# Single substitutions in a nanobody against a carbohydrate-binding domain-containing protein from Streptococcus suis

The target was a carbohydrate-binding domain-containing protein from Streptococcus suis, possibly one domain of the full protein: RRNTVKDTSNHTDTNIEGAIHVEADLTITGNGSLTVEGNFQDGIVSTDDLVVNSGNITVTAVDDGIRGKDSLTINGGTINVTAGGDGIKSTNDTDTTKGYTTITGGEITVKAGDDGIKAETALTIDGGTITVSESAEALEGTNITINGGTLDVY

The starting binder was a nanobody, numbered sequentially along the chain shown: EVQLAESGGGLVEPGGSLRLSCAASGRTFRIYRRGWGRQAPGKQRELVATITKVLEPKYVDSVKGRFTISRDNAKNTVYLQMNSLKPEDTAVYYCNAVRKLDSGGTETSWGQGTQVTVSS

Backbone model:
């Protein structure tokens, strides 16, 4: 089952306190701005597949920033994540065909207290401009494949 | 396992101040979040303040401007400075720590608590 969250606020000053938490697939699209504050929790969570296609997205989360389970895909957008825990990740650790993270495009900046960008299985970067400005481990996955893009890791 | 030890609670008049301390020991590597919660009689525990390496501290609205969380990494200790105390701040205050596990999950540890009583 797929659910699409258009950047429904389309407001530059909209502040969502608490997670966006969807127990289904989540697709983020649109051309507006979305600001999410996870003030004692995660930022944006899907328990299935999470796709970001576009938008100006700012996530500040005490725990994890942007988290999918079965997969996480970023195809575009201007995405800024500051997370106390992990920045951007997928988490399925029980099905080896899942838990993958794919970035094909976007302008992505991550500052994280633990992992910057993570997959449980495959982390694939095919494109985009990606900066991990702070982390304990910038990229993590069982397999990491970098086919393109600009990657600046501190 | 992370062991947490709180101290600094007590009885104080409204408007007064207290400073709580929480020392961590044991498996403290990969702790990414420290914080304070509190539990008033007959209520559920609520988070009050958090601190991480990369974000500004966060507070529940009822204590913003009055409470300040800070840390001393050399002592592996976090503090909660509580100013302008009110009777509704009366609670047992617990510190916590959340660490990342190698398995990808997290582990939350709580201390034993320290009583703060604000009464005239």
């Amino acid at each position: 089952r797929r659910n699409t969250v258009k950047d429904t606020s389309n407001h530059t000053d909209t502040n969502i306190e608490g997670a966006i938490h969807v127990e289904a697939d989540l697709t983020i699209t649109g051309n507006g701005s979305l600001t999410v504050e996870g003030n004692f929790q995660d930022g944006i969570v899907s328990t299935d597949d999470l796709v970001v296609n576009s938008g100006n997205i700012t996530v500040t989360a005490v725990d994890d920033g942007i988290r999918g389970k079965d997969s996480l895909t970023i195809n575009g957008g201007t995405i800024n994540v500051t997370a106390g825990g992990d920045g951007i990740k997928s988490t399925n650790d029980t099905d080896t065909t899942k838990g993958y993270t794919t970035i094909t495009g976007g302008e992505i900046t991550v500052k994280a207290g633990d992992d910057g960008i993570k997959a449980e299985t495959a982390l694939t970067i095919d494109g985009g401009t990606i900066t991990v400005s702070e982390s304990a481990e910038a990229l993590e996955g069982t397999n990491i494949t970098i086919n393109g893009g600009t990657l600046d890791v501190y | 396992e992370v062991q947490l030890a709180e101290s600094g609670g007590g009885l104080v008049e409204p408007g007064g101040s207290l400073r709580l301390s929480c020392a961590a020991s044991g498996r403290t590597f990969r702790i990414y979040r420290r914080g304070w919660g509190r539990q008033a009689p007959g209520k559920q525990r609520e988070l009050v303040a958090t601190i991480t390496k990369v974000l500004e501290p966060k507070y529940v609205d009822s204590v913003k401007g009055r409470f300040t969380i800070s840390r001393d990494n050399a002592k592996n200790t976090v503090y909660l400075q509580m100013n302008s105390l009110k009777p509704e701040d009366t609670a047992v205050y617990y510190c916590n720590a959340v660490r990342k596990l190698d398995s990808g999950g997290t582990e939350t540890s709580w201390g034993q608590g320290t009583q703060v009583t604000v009464s005239s």

All structures and binding effects reported here were computed, not measured; they are plausible, but remain predictions.

Trial 1. The substitution was arginine 30 to phenylalanine, in CDR1 of the binder. Predicted affinity for the target, compared with the reference (here the starting binder), was lower. Arg30 had formed salt bridges with target Asp114 and Asp115, whereas Phe30 made no steady contact with the target. Elsewhere, binder Arg33 gained a hydrogen bond to the backbone of target Phe40, while binder Lys100 lost its packing on target Gly85. The likely reason is charge: an aromatic ring cannot replace a positive group facing two acids. The reference was unchanged.

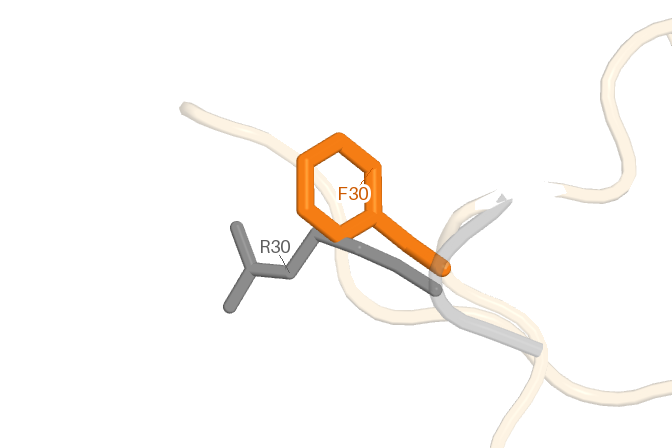
Arginine 30 to phenylalanine, with the old binder laid onto the new pose; the old side chain is gray and the new one orange, the target's residues are blue in these close-ups, and none is near enough to be drawn here. In every panel, a dashed line is a polar contact in that particular model; some don't hold up in repeat predictions, and the text doesn't count them.

Trial 2. The substitution was tyrosine 32 to valine, also in CDR1. With it in place, the target was predicted to be held far more weakly. In the reference, Tyr32 hydrogen-bonded to target Asp63 and packed on Asp63, Gly84 and Gly85. The model of the variant did not settle on a dependable bound arrangement, so no replacement contacts can be described. Valine is smaller and has no polar group, so it probably could not supply both the hydrogen bond and the broad packing of tyrosine. The starting binder remained the reference.

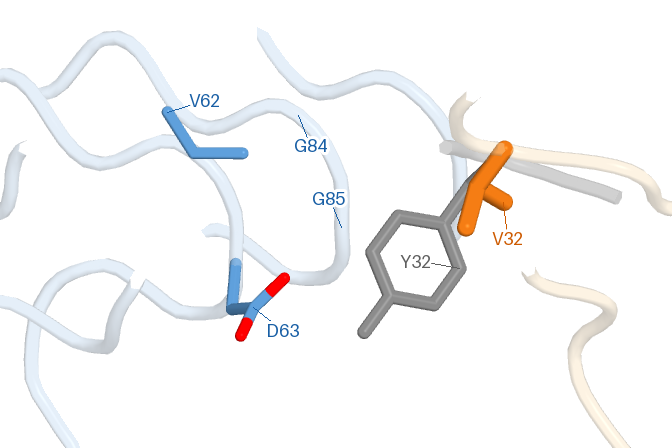
Tyrosine 32 to valine, shown with target residues Val62, Asp63, Gly84 and Gly85.

Trial 3. Leucine 55 to tyrosine, in CDR2, was evaluated for its effect on binding to the target, and the computed call was strongly unfavorable. Leu55 had packed on target Thr60, Ala61, Thr82 and Ala83, a patch of small side chains on the strands. With Tyr55, the prediction gave no reliable placement of the binder. A plausible reading is that the larger, partly polar tyrosine was poorly accommodated where leucine had fitted. The substitution was not carried forward.

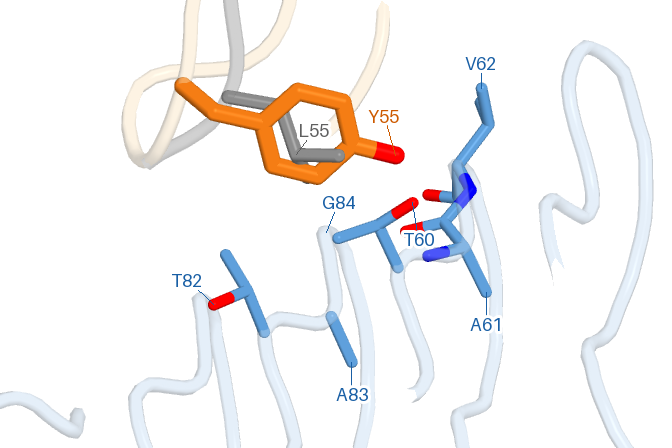
Leucine 55 to tyrosine, shown with target residues Thr60, Ala61, Val62, Thr82, Ala83 and Gly84.

Trial 4. The substitution was serine 103 to aspartate, in CDR3, and it was predicted to leave affinity for the target essentially intact. Ser103 lay at the edge of the interface, with only marginal contact to target Asp93 and Glu120, and Asp103 was placed in much the same way. With so little contact before or after, the change probably had little to act on. The added negative charge also found no positive partner on the target in the model. The reference stayed as it was.

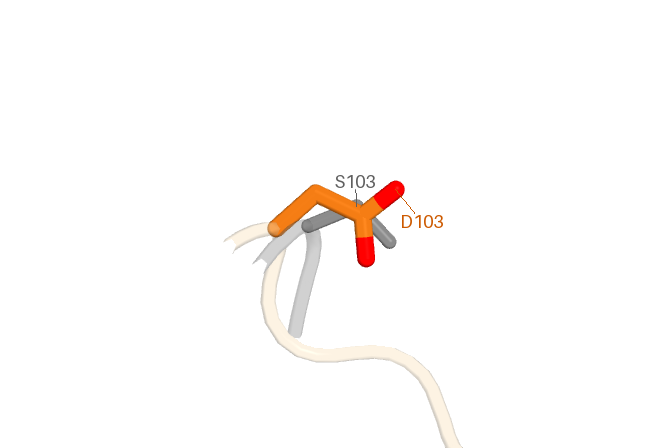
Serine 103 to aspartate, with no target residue close enough to be drawn.

Trial 5. The substitution was glycine 104 to threonine, in CDR3. Predicted affinity for the target, compared with the reference, was higher. Gly104 had made only slight contact with target Lys89 and Lys118. The side chain of Thr104 instead hydrogen-bonded to the backbone of target Thr91 and to Asp93 and Glu120, and it packed on Thr91. The gain is plausibly due to a small polar side chain where glycine had none, able to bond with polar groups nearby. The variant carrying Thr104 became the new reference.

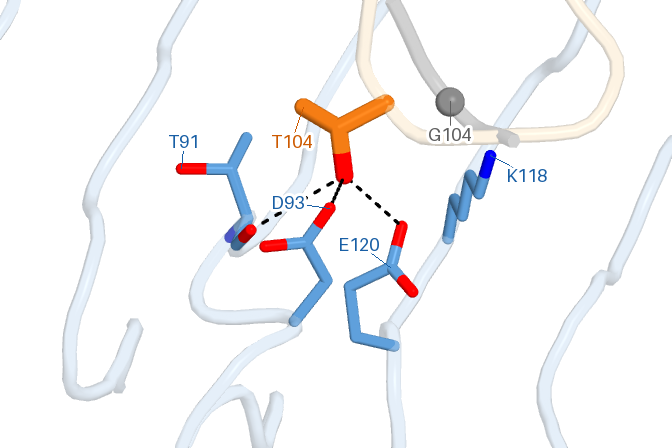
Glycine 104 to threonine, shown with target residues Thr91, Asp93, Lys118 and Glu120.

Trial 6. The substitution was lysine 58 to leucine, in CDR2, tested with Thr104 present. With Leu58, the target was predicted to be held about as tightly as before. In this reference Lys58 packed on target Phe40, and Leu58 packed on both Asn39 and Phe40. The carbon-rich part of lysine can pack much as leucine does, which may explain why the exchange was tolerated. The slightly wider contact brought no predicted benefit, and Lys58 was retained.

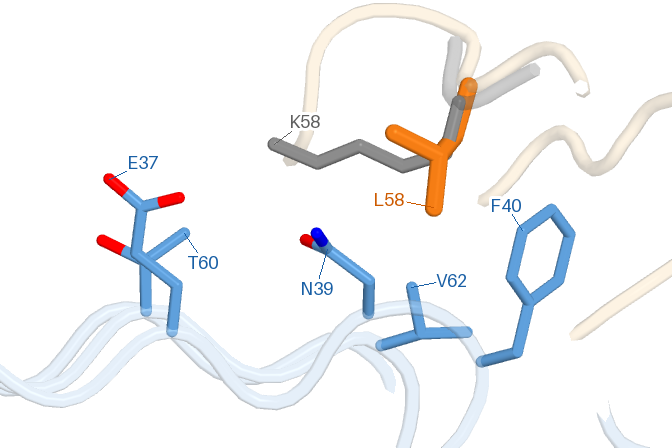
Lysine 58 to leucine, shown with target residues Glu37, Asn39, Phe40, Thr60 and Val62.

Trial 7. Threonine 52 to isoleucine, in CDR2, was evaluated for its effect on binding to the target, and the predicted call was strongly unfavorable. The only listed contact of Thr52 was packing on target Gly84. With Ile52, the model no longer produced a trustworthy bound pose. Isoleucine is bulkier and lacks the hydroxyl group of threonine, and either difference could have been harmful. That single contact does not account for so large a loss, so the cause remains open. The reference was unchanged.

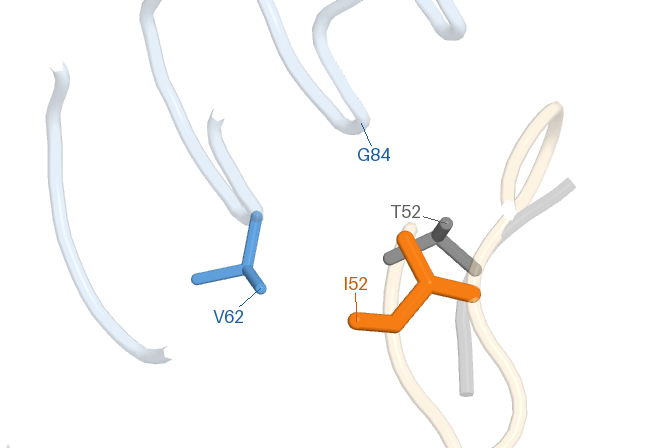
Threonine 52 to isoleucine, shown with target residues Val62 and Gly84.

Trial 8. The substitution was tyrosine 32 to arginine, a second change at this CDR1 position, and it was predicted to lower affinity for the target greatly. The hydrogen bond from Tyr32 to target Asp63 and the packing on Asp63 were lost. Arg32 formed salt bridges with target Asp64, Asp86 and Asp114 and packed on Gly84, Gly85 and Asp114, but it also lay near the like-charged Lys89. Binder Lys100 gained a salt bridge with Asp115, binder Arg30 lost both of its salt bridges, and binder Leu55 lost its packing on Thr60. The new positive charge may have competed with those already serving the acidic cluster. Tyr32 was kept.

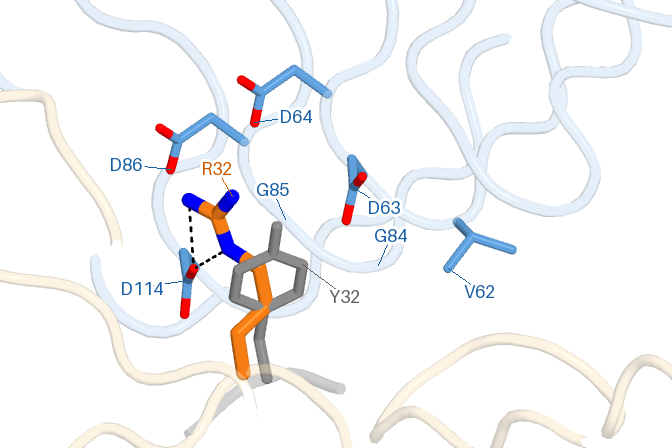
Tyrosine 32 to arginine, shown with target residues Val62, Asp63, Asp64, Gly84, Gly85, Asp86 and Asp114.

Trial 9. The substitution was lysine 100 to serine, in CDR3. Predicted affinity for the target, compared with the reference, was lower. Lys100 had formed salt bridges with target Asp64 and Asp86 and packed on Gly85, Asp86 and Asp114, despite the like charge of nearby Lys89. Ser100 kept only a hydrogen bond to Asp114. Binder Val54 gained packing on Gly113, the backbone of binder Ser103 gained a hydrogen bond to Lys118, and Leu55 exchanged packing on Thr60 and Ala83 for packing on Val62. Losing a long, positive side chain among acids probably outweighed these gains. The reference was unchanged.

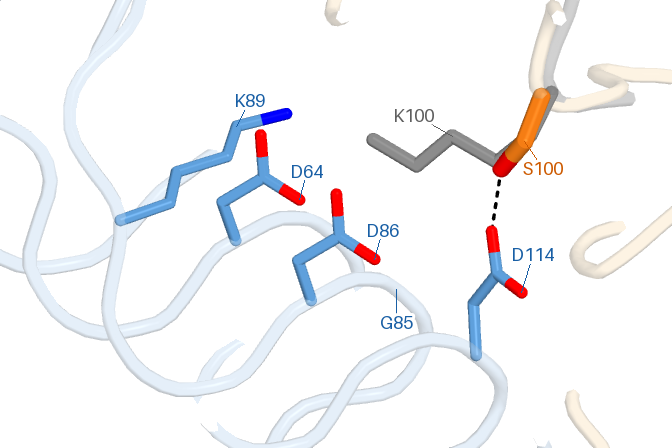
Lysine 100 to serine, shown with target residues Asp64, Gly85, Asp86, Lys89 and Asp114.

Trial 10. The substitution was leucine 55 to glycine, again in CDR2. With Gly55, the target was predicted to be held far more weakly. Leu55 still packed on target Thr60, Ala61, Thr82 and Ala83 in the reference, and glycine has no side chain with which to do so. The variant gave no well-defined complex from which new contacts could be read. Loss of nonpolar packing is the probable cause, although the added backbone freedom of glycine could also have contributed. Leu55 was retained.

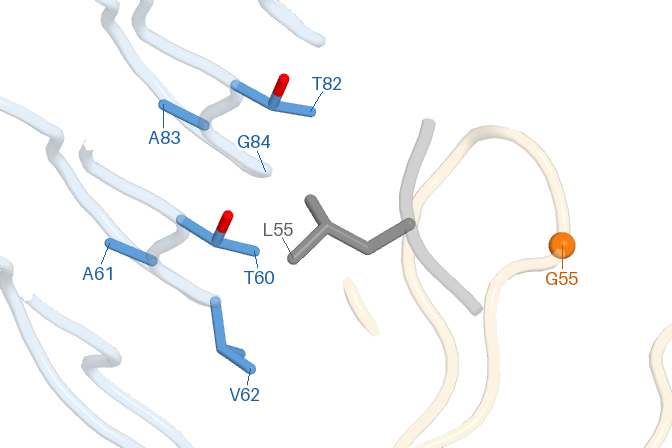
Leucine 55 to glycine, with the variant laid onto the earlier design's pose, shown with target residues Thr60, Ala61, Val62, Thr82, Ala83 and Gly84.

Trial 11. Lysine 100 to leucine, in CDR3, was evaluated for its effect on binding to the target, and the modelled call was strongly unfavorable. The substitution removed the charge that had served target Asp64 and Asp86, and the prediction did not yield a consistent bound arrangement. Leucine can pack but cannot pair with acids, and a nonpolar side chain is likely to be poorly suited to such a charged region. The reference kept Lys100.

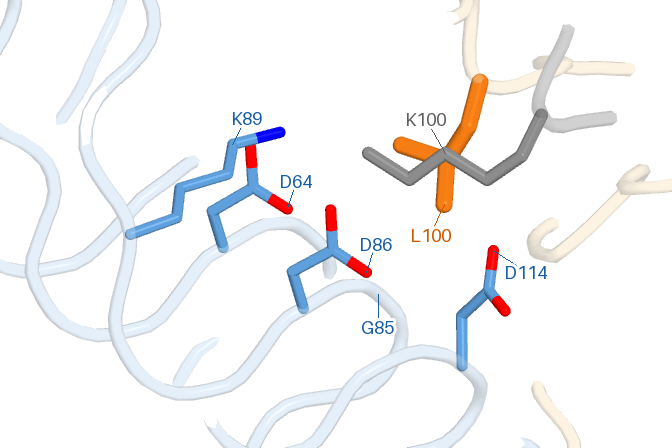
Lysine 100 to leucine, shown with target residues Asp64, Gly85, Asp86, Lys89 and Asp114.

Trial 12. The substitution was threonine 52 to serine, in CDR2, and it was predicted to lower affinity for the target greatly. Serine keeps the hydroxyl group of threonine but lacks its methyl group, and packing on target Gly84 shrank to a marginal contact. Binder Leu55 gained packing on Val62 and lost it on Ala83. The missing methyl group may explain the weaker packing, but these modest shifts do not fully explain the size of the predicted loss. Thr52 stayed in the reference.

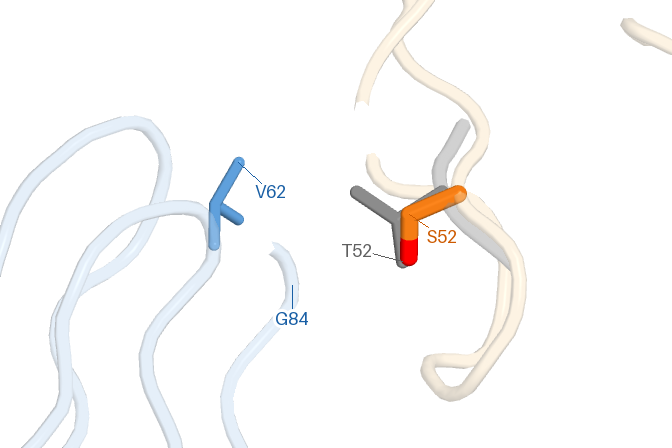
Threonine 52 to serine, shown with target residues Val62 and Gly84.

Trial 13. The substitution was leucine 55 to aspartate, in CDR2. Predicted affinity for the target, compared with the reference, was far lower. The packing of Leu55 on target Thr60, Ala61, Thr82 and Ala83 had no identifiable successor, because the variant's position on the target could not be modelled with any assurance. A charged side chain is probably unfavorable where the reference relied on nonpolar packing. The substitution was set aside.

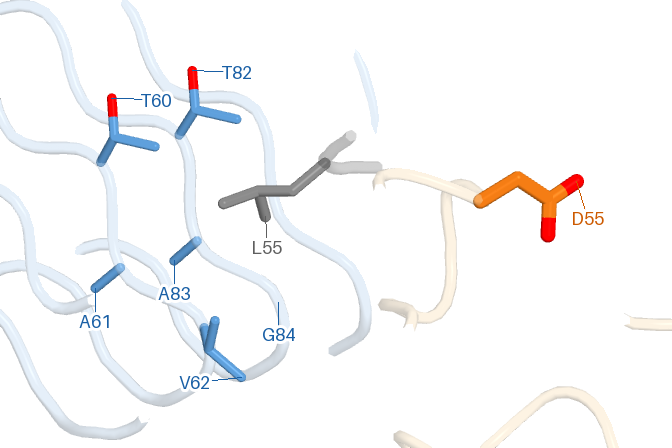
Leucine 55 to aspartate, with the variant laid onto the earlier design's pose, shown with target residues Thr60, Ala61, Val62, Thr82, Ala83 and Gly84.

Trial 14. The substitution was valine 54 to isoleucine, in CDR2. With Ile54, the target was predicted to be held about as tightly as by the reference. Val54 packed on target Lys111 and Glu134, whereas Ile54 packed on Ala83, Lys111, Ala112, Gly113 and Glu134. Binder Leu55 also gained packing on Val62. The larger side chain reached more of the target, yet the contacts do not show why this brought no predicted gain. Val54 was retained.

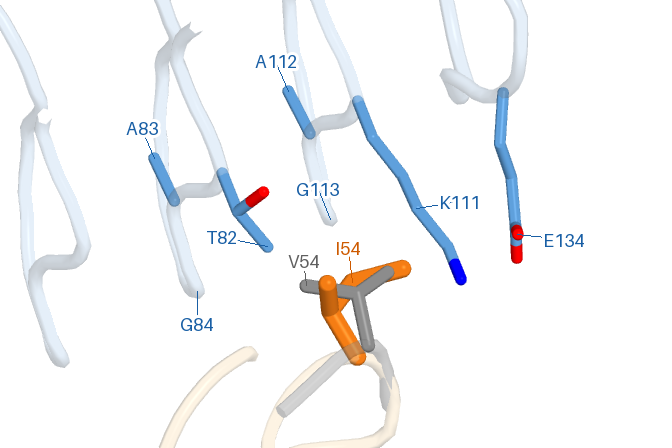
Valine 54 to isoleucine, shown with target residues Thr82, Ala83, Gly84, Lys111, Ala112, Gly113 and Glu134.

Trial 15. Threonine 50 to valine, in CDR2, was evaluated for its effect on binding to the target, and the predicted call was favorable. Thr50 had packed on target Phe40, and Val50 packed on both Phe40 and Val62. Valine is close to threonine in size but replaces its hydroxyl group with a methyl group, which probably suits these nonpolar neighbors better. The substitution was carried forward, giving a reference with both Val50 and Thr104.

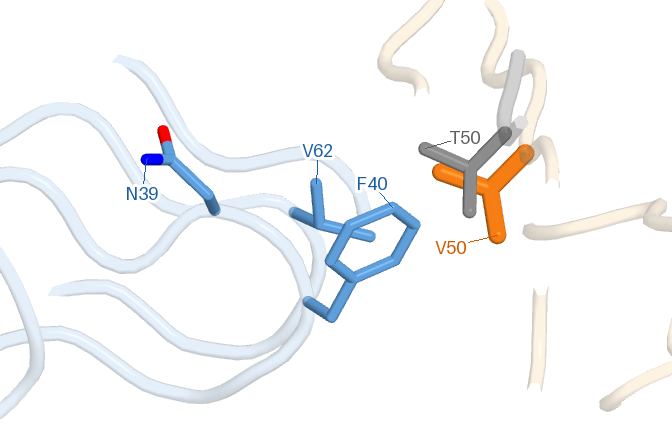
Threonine 50 to valine, shown with target residues Asn39, Phe40 and Val62.

Trial 16. The substitution was valine 54 to isoleucine once more, now with Val50 present, and it was predicted to leave affinity for the target about the same. Val54 packed on target Lys111, Ala112 and Glu134, and Ile54 extended this packing to Ala83 and Gly113. As before, the wider contact was not matched by a predicted gain, and the listed contacts do not explain why. The reference kept Val54.

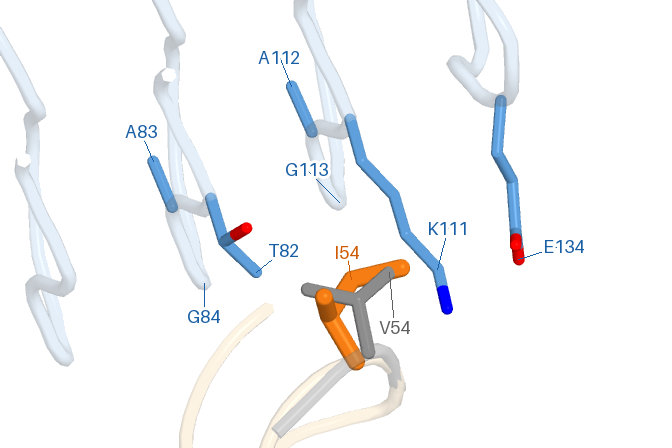
Valine 54 to isoleucine in the presence of Val50, shown with target residues Thr82, Ala83, Gly84, Lys111, Ala112, Gly113 and Glu134.

The best design overall was therefore the reference from trial 15, which differs from the starting binder by glycine 104 to threonine and threonine 50 to valine. Its predicted affinity was far higher than that of the starting binder: EVQLAESGGGLVEPGGSLRLSCAASGRTFRIYRRGWGRQAPGKQRELVAVITKVLEPKYVDSVKGRFTISRDNAKNTVYLQMNSLKPEDTAVYYCNAVRKLDSTGTETSWGQGTQVTVSS

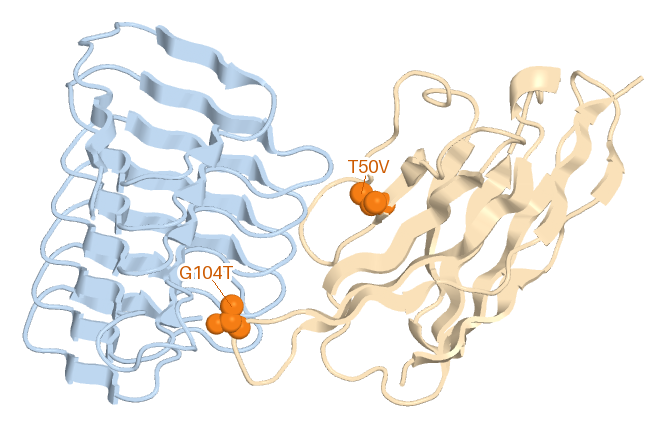
The whole final complex, with the target in pale blue, the binder in pale orange, and the side chains that differ from the start as orange spheres.

The predictions favor a binder that matches three kinds of surface on this target. Around the acidic residues Asp64, Asp86, Asp114 and Asp115, they favor positive side chains at binder positions 30 and 100. Phenylalanine at 30 and serine or leucine at 100 were all predicted to be worse. More positive charge is not automatically better, however, since arginine at 32 was strongly disfavored. Tyrosine was the best residue tried there, combining a hydrogen bond to Asp63 with packing on the neighboring glycines.

Across the nonpolar and small residues, the predictions favor compact aliphatic side chains. Valine at 50 suited Phe40 and Val62, and leucine at 55 was preferred to tyrosine, glycine and aspartate. Position 54 accepted valine or isoleucine equally, and position 58 accepted lysine or leucine, so extra packing alone should not be expected to help. Threonine at 52 is best left alone: both a bulkier and a smaller replacement were predicted to be much worse, for reasons the contacts only partly show.

At the CDR3 edge, the predictions favor a small polar side chain at 104, where threonine reached the backbone of Thr91 and the side chain of Glu120 in the final model. Neighboring position 103 tolerated aspartate without benefit. The main things to avoid are removing positive charge from the acidic cluster, placing charge or excess bulk at position 55, and disturbing Tyr32 or Thr52.